# Reading a Helical Face of MIX23: A Minibinder Case Study

## The glutamate and its surroundings

The most distinctive feature of this site is a glutamate with an arginine for a neighbor, so one binder side chain can meet attraction and repulsion at once. The target is protein MIX23, and the binder is a two-helix minibinder of 77 residues. All structures and all binding outcomes described here are computed, not measured in a laboratory: each effect on binding is a prediction, judged from a modelled complex and how well its interface scores.

Target sequence: MAGSNLTNVSCADFARFQEALKEMRMIDDKVIYNLNKVVPTTSFKGQVDASQKCEGFYNELSSAYSGRENVIKRCISEVSTSINQLKKEKDQNPDDFKIMKDLRKRQGELRLMQSELNIEEVVKDRTLKVFHEKCRSHYTPPKKDSL

Starting design: MSREDRIREELERIFEELVRAFDRNKGAGEEAREEIIEEFAYLLEYFFRRFRYFSDSFARRILLYYFEEFEYLLEDQ

In silico complex, binder last:
Amino acid sequence: MAGSNLTNVSCADFARFQEALKEMRMIDDKVIYNLNKVVPTTSFKGQVDASQKCEGFYNELSSAYSGRENVIKRCISEVSTSINQLKKEKDQNPDDFKIMKDLRKRQGELRLMQSELNIEEVVKDRTLKVFHEKCRSHYTPPKKDSL
Amino acid sequence: MSREDRIREELERIFEELVRAFDRNKGAGEEAREEIIEEFAYLLEYFFRRFRYFSDSFARRILLYYFEEFEYLLEDQ
């Protein structure tokens, strides 16, 4: 949705990782906005329309959450590898202040990336609360795919 | 343990490490102290950009914790 090819973001550039994740999370805001526009109805046509909209929102959220989780996990893995390389360079150059400073910076970034997995659950809880409040009477998600 | 509790615990752990690094480097000079203060400010900005996702009580608690720790760093000059 927001931006193309966000799954290809460079994990070495923490600012770009943060911007990509922010953009991917805009899906939740868009869905919440549209969910709040769904008007309760008893007509057959209105109920079919609401069911189709709710199904579309669920599929959009499911795809977005899978993509975000995959990006975060990839970046954790890549930064972990970079940290291991910096540790080797530190062992070879133990008095190099720049290597030590880079290592500390990357370790801090890794901790924040790992925290993003926990923050994802908070973001999802907020969105799914609204989704269930508005869509419970119109759509039942597949049991195997529960978010 | 709630999802917010897990995030709070990790944040507190990161801040505790910053405070310990600050204490270890009290005699190292202004540059080392300034870098730790800048990292502290970065963490506040990081959570500020995400506050709308969290409960009000969590957001208030994190801001109070940050405020108390920042004052500690400034007073121990």
């Amino acid at each position: 949705m927001a931006g193309s090819n966000l799954t290809n973001v460079s994990c070495a550039d923490f600012a770009r990782f943060q911007e990509a994740l922010k953009e991917m999370r805009m899906i939740d805001d868009k869905v919440i906005y549209n969910l709040n526009k769904v008007v309760p109805t008893t007509s057959f046509k209105g109920q079919v329309d609401a069911s189709q909209k709710c199904e579309g929102f669920y599929n959009e959220l499911s795809s977005a959450y899978s993509g975000r989780e995959n990006v975060i996990k990839r970046c954790i893995s890549e930064v972990s590898t970079s940290i291991n390389q910096l540790k080797k360079e530190k062992d070879q150059n133990p008095d190099d202040f720049k290597i030590m400073k880079d290592l500390r910076k990357r370790q801090g970034e890794l901790r924040l990336m790992q925290s993003e997995l926990n923050i994802e659950e908070v973001v999802k809880d907020r969105t799914l609360k609204v989704f269930h409040e508005k869509c419970r009477s119109h759509y039942t998600p597949p049991k195997k795919d529960s978010l | 343990m709630s999802r917010e509790d897990r995030i709070r615990e990790e944040l507190e752990r990161i801040f505790e490490e910053l405070v310990r690094a600050f204490d270890r480097n009290k005699g190292a000079g202004e540059e080392a102290r300034e870098e730790i203060i800048e990292e502290f400010a970065y963490l506040l900005e990081y959570f500020f950009r995400r506050f709308r996702y969290f409960s009000d009580s969590f957001a208030r608690r994190i801001l109070l914790y940050y405020f108390e720790e920042f004052e500690y760093l400034l007073e121990d000059q």

The glutamate is the target's Glu116, and the arginine is its Arg25. Around them the target offers greasy residues (Phe14, Leu112, Ile119, Val122, Val123) and charged ones (Asp29, Arg111, Glu121, Asp125, Arg126). In the starting design, binder Arg50 pairs with Glu116 while sitting close to Arg25, and binder Tyr46 hydrogen-bonds to Glu116. Each variant is built on the running best, which at first is the starting design.

## Helix 1 and the loop phenylalanine

The first variant combines E17P, L18Y and F54H. On helix 1, Glu17 forms a salt bridge with the target's Arg111 and Leu18 only grazes Arg104; in the loop after helix 2, Phe54 rests on Val122. From what the model says, the trio likely diminishes binding, and the running best stays. Pro17 and His54 hold no steady contact, while Tyr18 hydrogen-bonds to Arg111. The binder shifts: Arg6 gains Val122 and Asp125, and Glu10 reaches Ser115, but Arg3 lets go of Glu121 and Ile7 of Asn118. The losses may outweigh the gains, though no single substitution can be blamed.

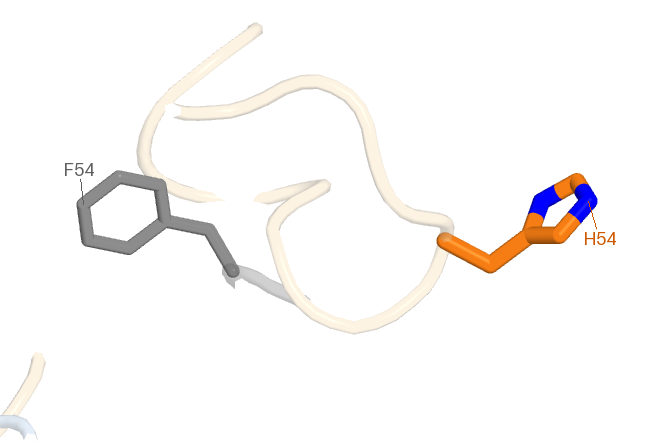
Close-up of F54H, with the old side chain in gray and the new one in orange; no target residue, which would be blue, is close enough to be drawn. In every panel, a dashed line is a polar contact in that particular model; the text goes by what most predictions agree on, which may be fewer bonds.

The next variant joins I7L, E35D and Y53E. Ile7 lies against the target's Asn118 and Ile119, Glu35 on helix 2 pairs with Lys101, and Tyr53 covers Val123 and Arg126. The three together, when compared with the running best, produce much looser predicted binding, and the starting design is kept. The model finds no dependable placement for the binder, so there are no new contacts to read, and the old ones do not show which substitution matters.

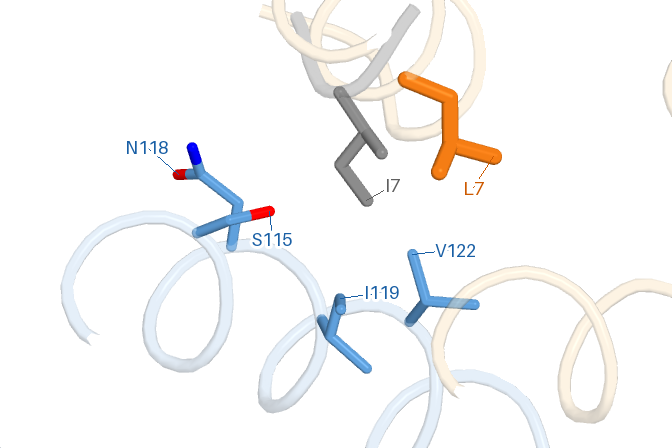
Close-up of I7L, laid onto the earlier design's pose, with the target's Ser115, Asn118, Ile119 and Val122.

E10D, E17L and R50V come next. Glu10 brushes Arg111, Glu17 forms its salt bridge with that same arginine, and Arg50 pairs with Glu116 near Arg25. Now, when it comes to this trio, predicted binding to the target gets far worse, and the running best is unchanged. No reliable pose emerges. Leucine and valine cannot replace the charge pairs of Glu17 and Arg50, which may contribute, but the effects cannot be separated.

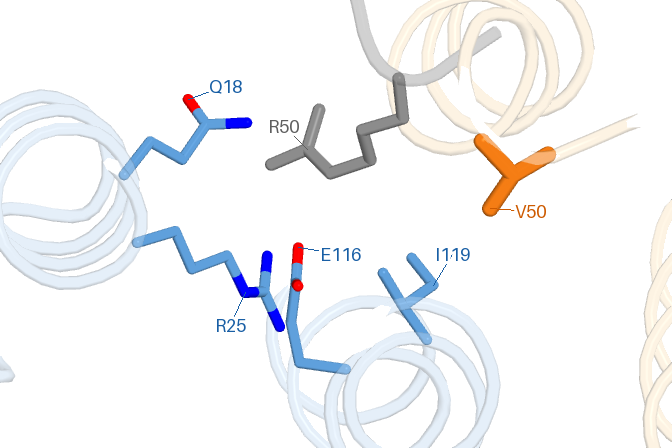
Close-up of R50V, with the target's Gln18, Arg25, Glu116 and Ile119.

F54Y stands alone, on the phenylalanine that rests against Val122. From what the model says, it likely diminishes binding, and by a large margin; Phe54 stays. The complex no longer settles into a trustworthy arrangement. Tyrosine keeps the ring but adds a polar hydroxyl, which perhaps suits this greasy contact poorly.

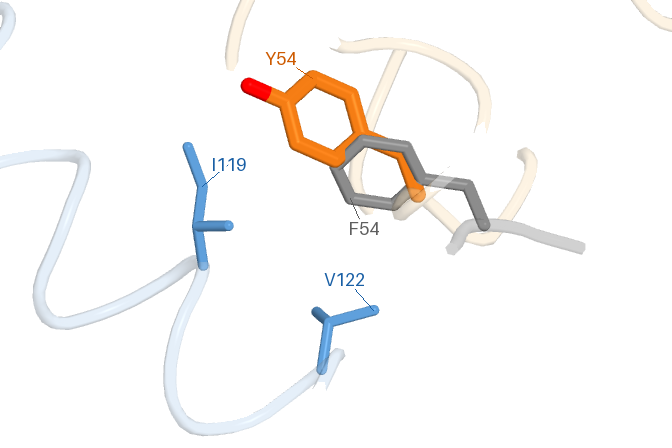
Close-up of F54Y, with the target's Ile119 and Val122.

## The helix 2 face

R49Y changes a helix 2 residue with no steady contact to the target. R49Y in the binder, when compared with the running best, produces far looser predicted binding, so Arg49 is retained. The modelled pose is lost, and the contacts do not explain why.

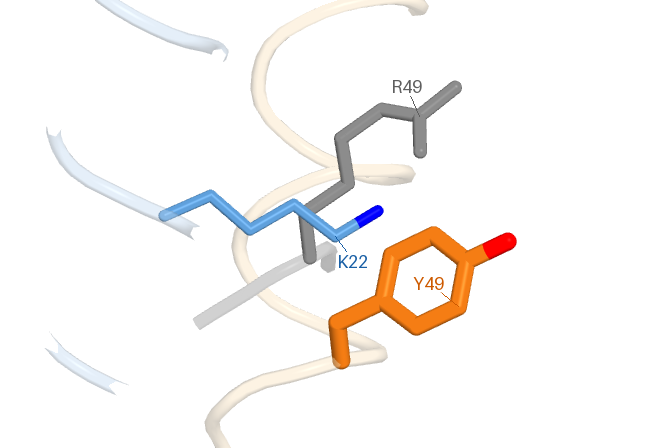
Close-up of R49Y, with the target's Lys22.

Y42L affects a tyrosine that lies on the target's Phe14 and hydrogen-bonds to Gln18. Now, when it comes to Y42L, predicted binding gets much worse, and the starting design remains the running best. The model offers no firm pose. Leucine is greasy but has neither an aromatic ring nor a hydroxyl, so it probably cannot serve both neighbors.

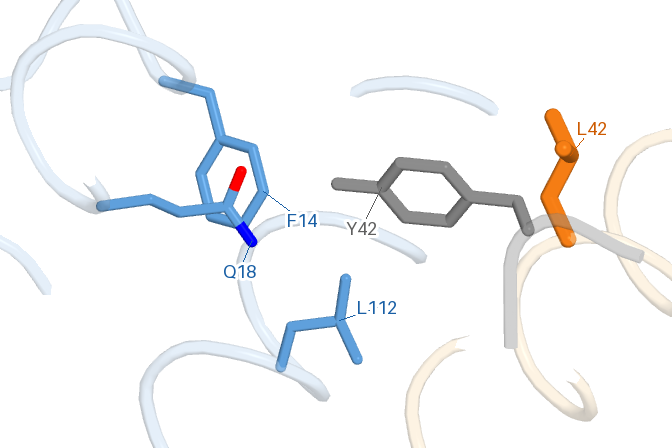
Close-up of Y42L, with the target's Phe14, Gln18 and Leu112.

Another variant carries E39D, R50Y and F54I. Glu39 pairs with the target's Arg104, Arg50 with Glu116, and Phe54 covers Val122. From what the model says, the combination likely diminishes binding severely, and it is not carried forward. The binder's position becomes uncertain. Tyr50 lacks the positive charge that answers Glu116, a plausible part of the cost, but the three changes cannot be told apart.

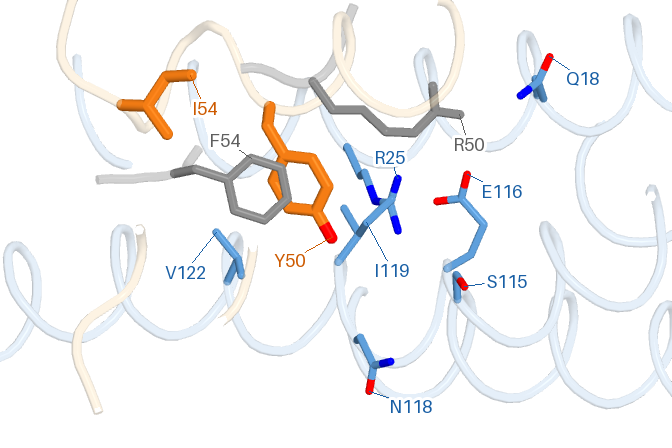
Close-up of R50Y and F54I, with the target's Gln18, Arg25, Ser115, Glu116, Asn118, Ile119 and Val122.

R52M replaces an arginine that forms a salt bridge with the target's Asp29 and also sits near the like charge of Arg126. R52M in the binder, when compared with the running best, produces far looser predicted binding, so Arg52 stays. No convincing pose remains. Methionine relieves the repulsion but gives up the pairing with Asp29, and the pairing may matter more.

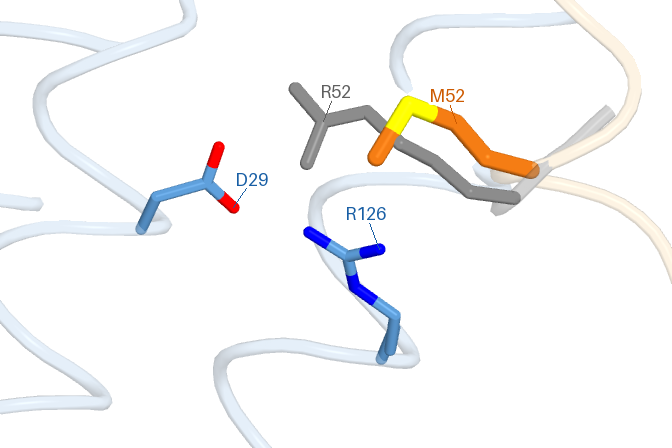
Close-up of R52M, with the target's Asp29 and Arg126.

## The inter-helix region and Arg50

R24E, E30P and E31K fall around the end of helix 1 and the start of helix 2. None of the three original residues has a steady contact with the target. Now, when it comes to this trio, predicted binding gets better, and the variant becomes the running best. The new residues do not touch the target either. Elsewhere, binder Arg3 gains Val122 and Arg6 gains Asn118, but the contacts do not show how the substitutions bring this about, or which of them matters.

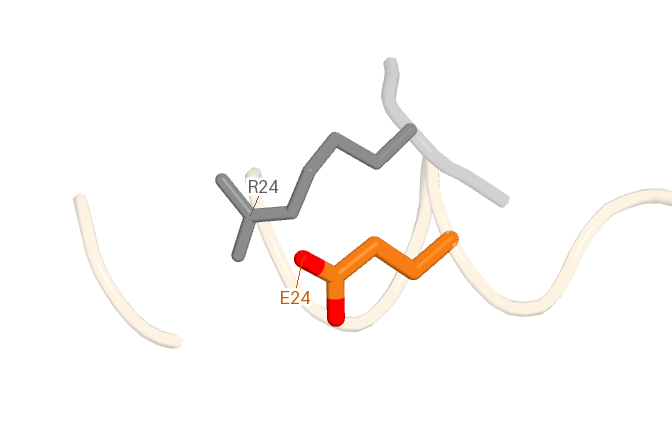
Close-up of R24E, where no target residue is close enough to be drawn.

R50E reverses the charge of the residue that pairs with Glu116 beside Arg25. From what the model says, it likely diminishes binding strongly, and the running best keeps Arg50. The pose is no longer defined. Glutamate could in principle attract Arg25, but it would also bring a second negative charge toward Glu116, a likely source of repulsion.

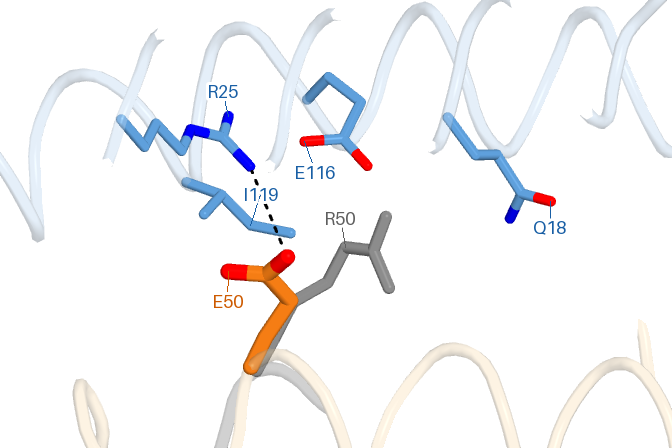
Close-up of R50E, with the target's Gln18, Arg25, Glu116 and Ile119.

I7V, E35K and F54H are made together. Ile7 touches Asn118 and Ile119, Glu35 pairs with the target's Lys101, and Phe54 now leans on Ile119. The trio, when compared with the running best, produces far looser predicted binding and is set aside. The model cannot place the binder with confidence. Lys35 would face Lys101 with a like charge, which may hurt, but the shares of the three remain unknown.

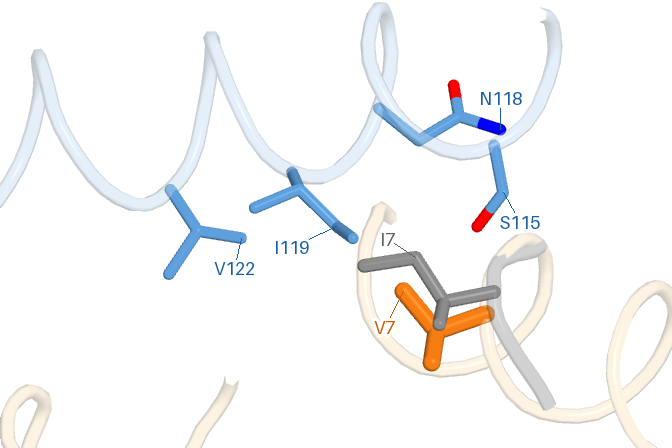
Close-up of I7V, laid onto the earlier design's pose, with the target's Ser115, Asn118, Ile119 and Val122.

R50S returns to the partner of Glu116, this time with a small, uncharged side chain. Now, when it comes to R50S, predicted binding gets worse, though less drastically than with R50E, and Arg50 is kept. Ser50 only skims Ile119, and Arg3 loses Val122. The missing charge pair with Glu116 is the probable reason.

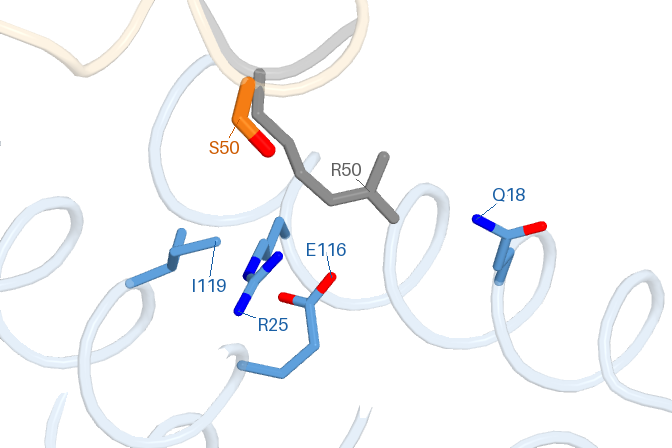
Close-up of R50S, with the target's Gln18, Arg25, Glu116 and Ile119.

## The start of helix 1

E4N changes a residue that makes only slight contact with Val122. From what the model says, it likely diminishes binding greatly, and Glu4 remains. The predicted complex loses its definition, and so slight a contact does not account for so large an effect.

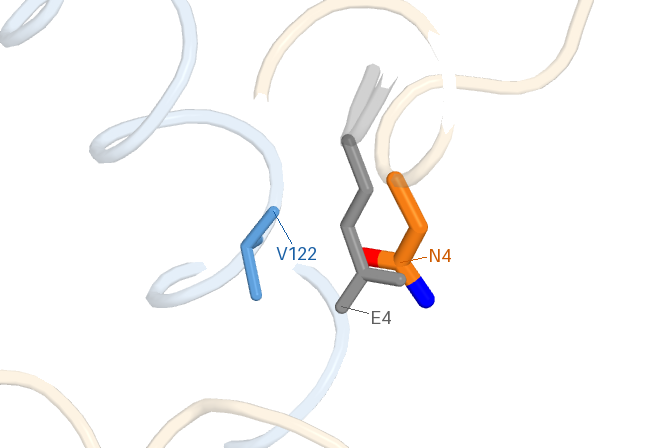
Close-up of E4N, with the target's Val122.

R3P replaces an arginine that lies on the target's Glu121 and Val122 and forms salt bridges with Glu121 and Asp125. R3P in the binder, when compared with the running best, produces tighter predicted binding, and it is carried forward. Pro3 still rests on Glu121 and Val122, and Arg6 now pairs with Glu121. Some contacts disappear: Tyr42 with Phe14, Tyr46 with the backbone of Leu112, and Phe54 with Ile119. Arg6 may make up for part of the lost charge pairing.

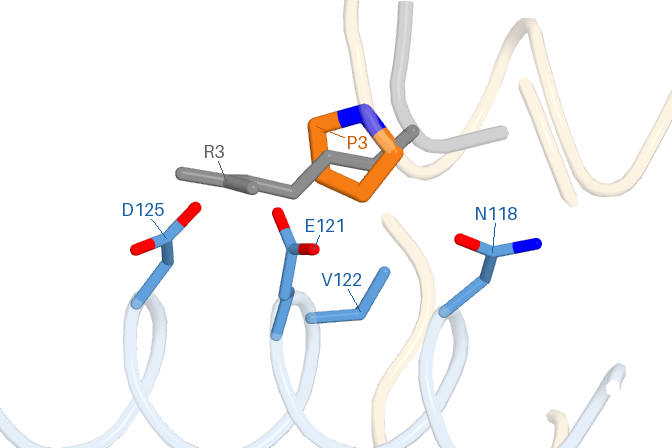
Close-up of R3P, with the target's Asn118, Glu121, Val122 and Asp125.

S55A trims a loop serine that has no steady contact with the target. Now, when it comes to S55A, predicted binding gets far worse, and the running best keeps Ser55. No dependable pose is found, and the contacts give no explanation.

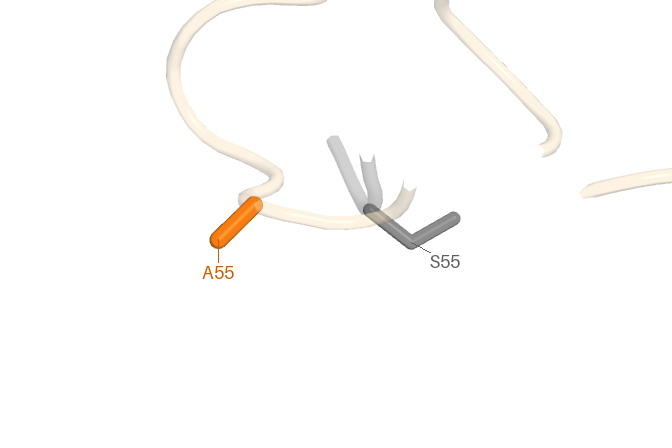
Close-up of S55A, laid onto the earlier design's pose, where no target residue is close enough to be drawn.

E4L, I7V and L43E form another trio. Glu4 skims Val122, Ile7 covers Asn118 and Ile119, and Leu43 on helix 2 sits on Leu112. From what the model says, together they likely diminish binding by a wide margin, and none is kept. The arrangement cannot be trusted. Glu43 would set a charge against greasy Leu112, a possible contributor, but the variant does not isolate it.

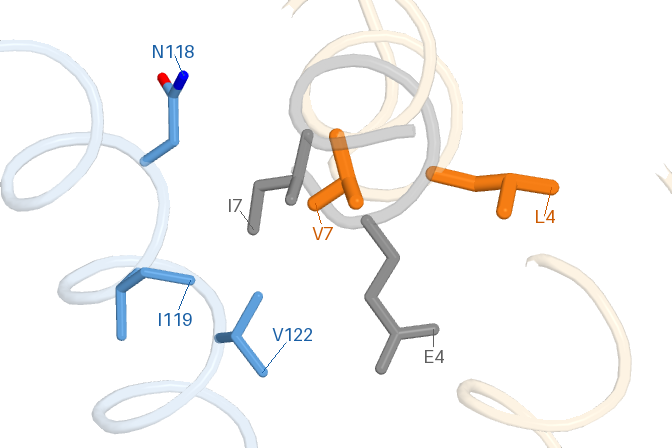
Close-up of I7V and E4L, with the target's Asn118, Ile119 and Val122.

## Tyr46 and residue 7

Y46F removes the hydroxyl from a tyrosine that lies on Phe14, Gln18 and Leu112 and hydrogen-bonds to Glu116. Y46F in the binder, when compared with the running best, produces roughly equivalent predicted binding, so Tyr46 stays. Phe46 rests on Leu112, Glu116 and Ile119, while Pro3 loses Val122. The aromatic ring probably contributes more here than the hydrogen bond.

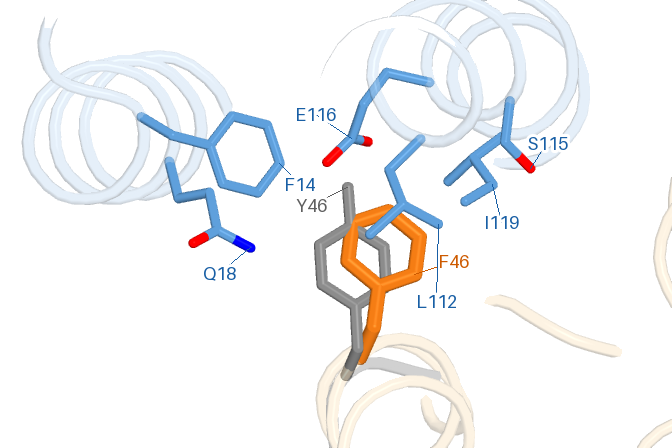
Close-up of Y46F, with the target's Phe14, Gln18, Leu112, Ser115, Glu116 and Ile119.

I7L appears again, now by itself, on the isoleucine that covers Asn118 and Ile119. Now, when it comes to I7L, predicted binding gets far better, and the variant becomes the running best. Leu7 sits on Ile119 and Val122. Pro3 gains Asp125, Glu4 settles on Val122, and Glu10 hydrogen-bonds to Asn118; Arg6 gives up Asn118 and Glu121, and Tyr53 gives up Arg126. Leucine's greasy side chain plausibly suits the Ile119 and Val122 pair. The poor result of the earlier trio containing I7L may reflect its companions or the different background.

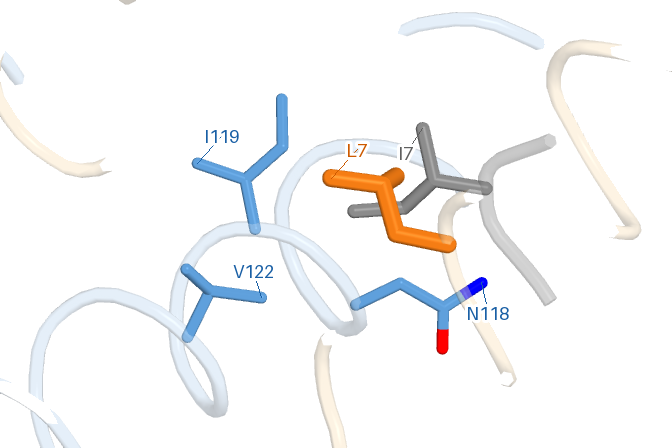
Close-up of I7L, with the target's Asn118, Ile119 and Val122.

L7Y, Y53M and F54L are tried together. Leu7 lies on Ile119 and Val122, Tyr53 on Arg25 and Val123, and Phe54 on Val122. From what the model says, the trio likely diminishes binding heavily, and the running best stands. The binder has no clear resting place. Tyr7 brings bulk and a polar group to a greasy contact, which may be part of the problem, but the substitutions cannot be untangled.

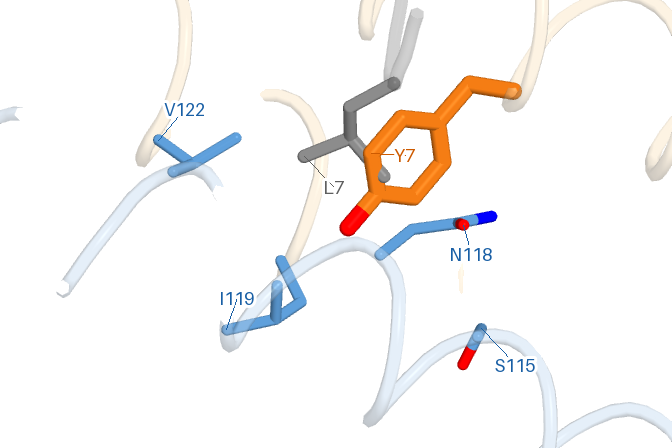
Close-up of L7Y, with the target's Ser115, Asn118, Ile119 and Val122.

The overall best design therefore carries R3P, I7L, R24E, E30P and E31K, and is predicted to bind far better than the starting design.

Final design: MSPEDRLREELERIFEELVRAFDENKGAGPKAREEIIEEFAYLLEYFFRRFRYFSDSFARRILLYYFEEFEYLLEDQ

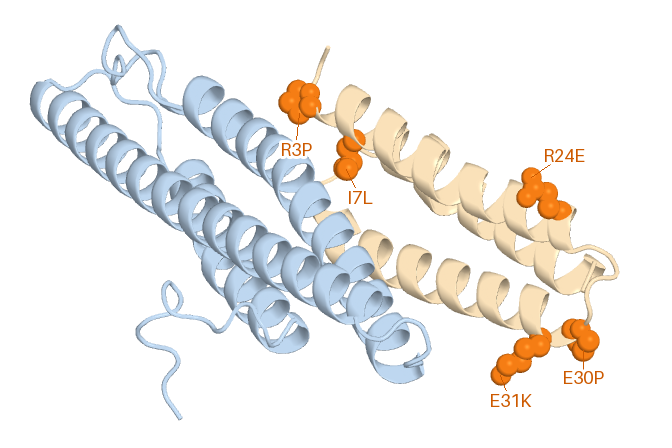
The whole final complex, with the target in pale blue, the binder in pale orange, and the side chains that differ from the start as orange spheres.

## What this target wants from a binder

The predictions favor a greasy contact from helix 1 and the loop onto the target's Ile119 and Val122. Leucine is the best choice seen at position 7; valine and tyrosine fare badly there, but only in company. Phenylalanine is favored at position 54: tyrosine alone is costly, while histidine, isoleucine and leucine fail only within combinations.

On helix 2, the predictions favor a positive charge at position 50 to answer Glu116, despite nearby Arg25. Serine costs something and glutamate far more. Arginine at 52, facing Asp29, is also worth keeping. Position 46 wants an aromatic ring, with or without its hydroxyl. Tyrosine at 42 is preferred to leucine, though that test predates the later changes. Leucine at 43 suits Leu112, but its replacement was never tested alone.

At the start of helix 1, proline at position 3 is favored over arginine, so more charge pairs do not always mean better predicted binding. Glu4 is best left alone, as are Arg49 and Ser55, even though the last two do not touch the target. The value of the acids at 17, 35 and 39 remains open, since they changed only alongside other residues. Above all, the predictions advise against placing a negative charge opposite Glu116 or adding a polar group to the loop phenylalanine that meets Val122.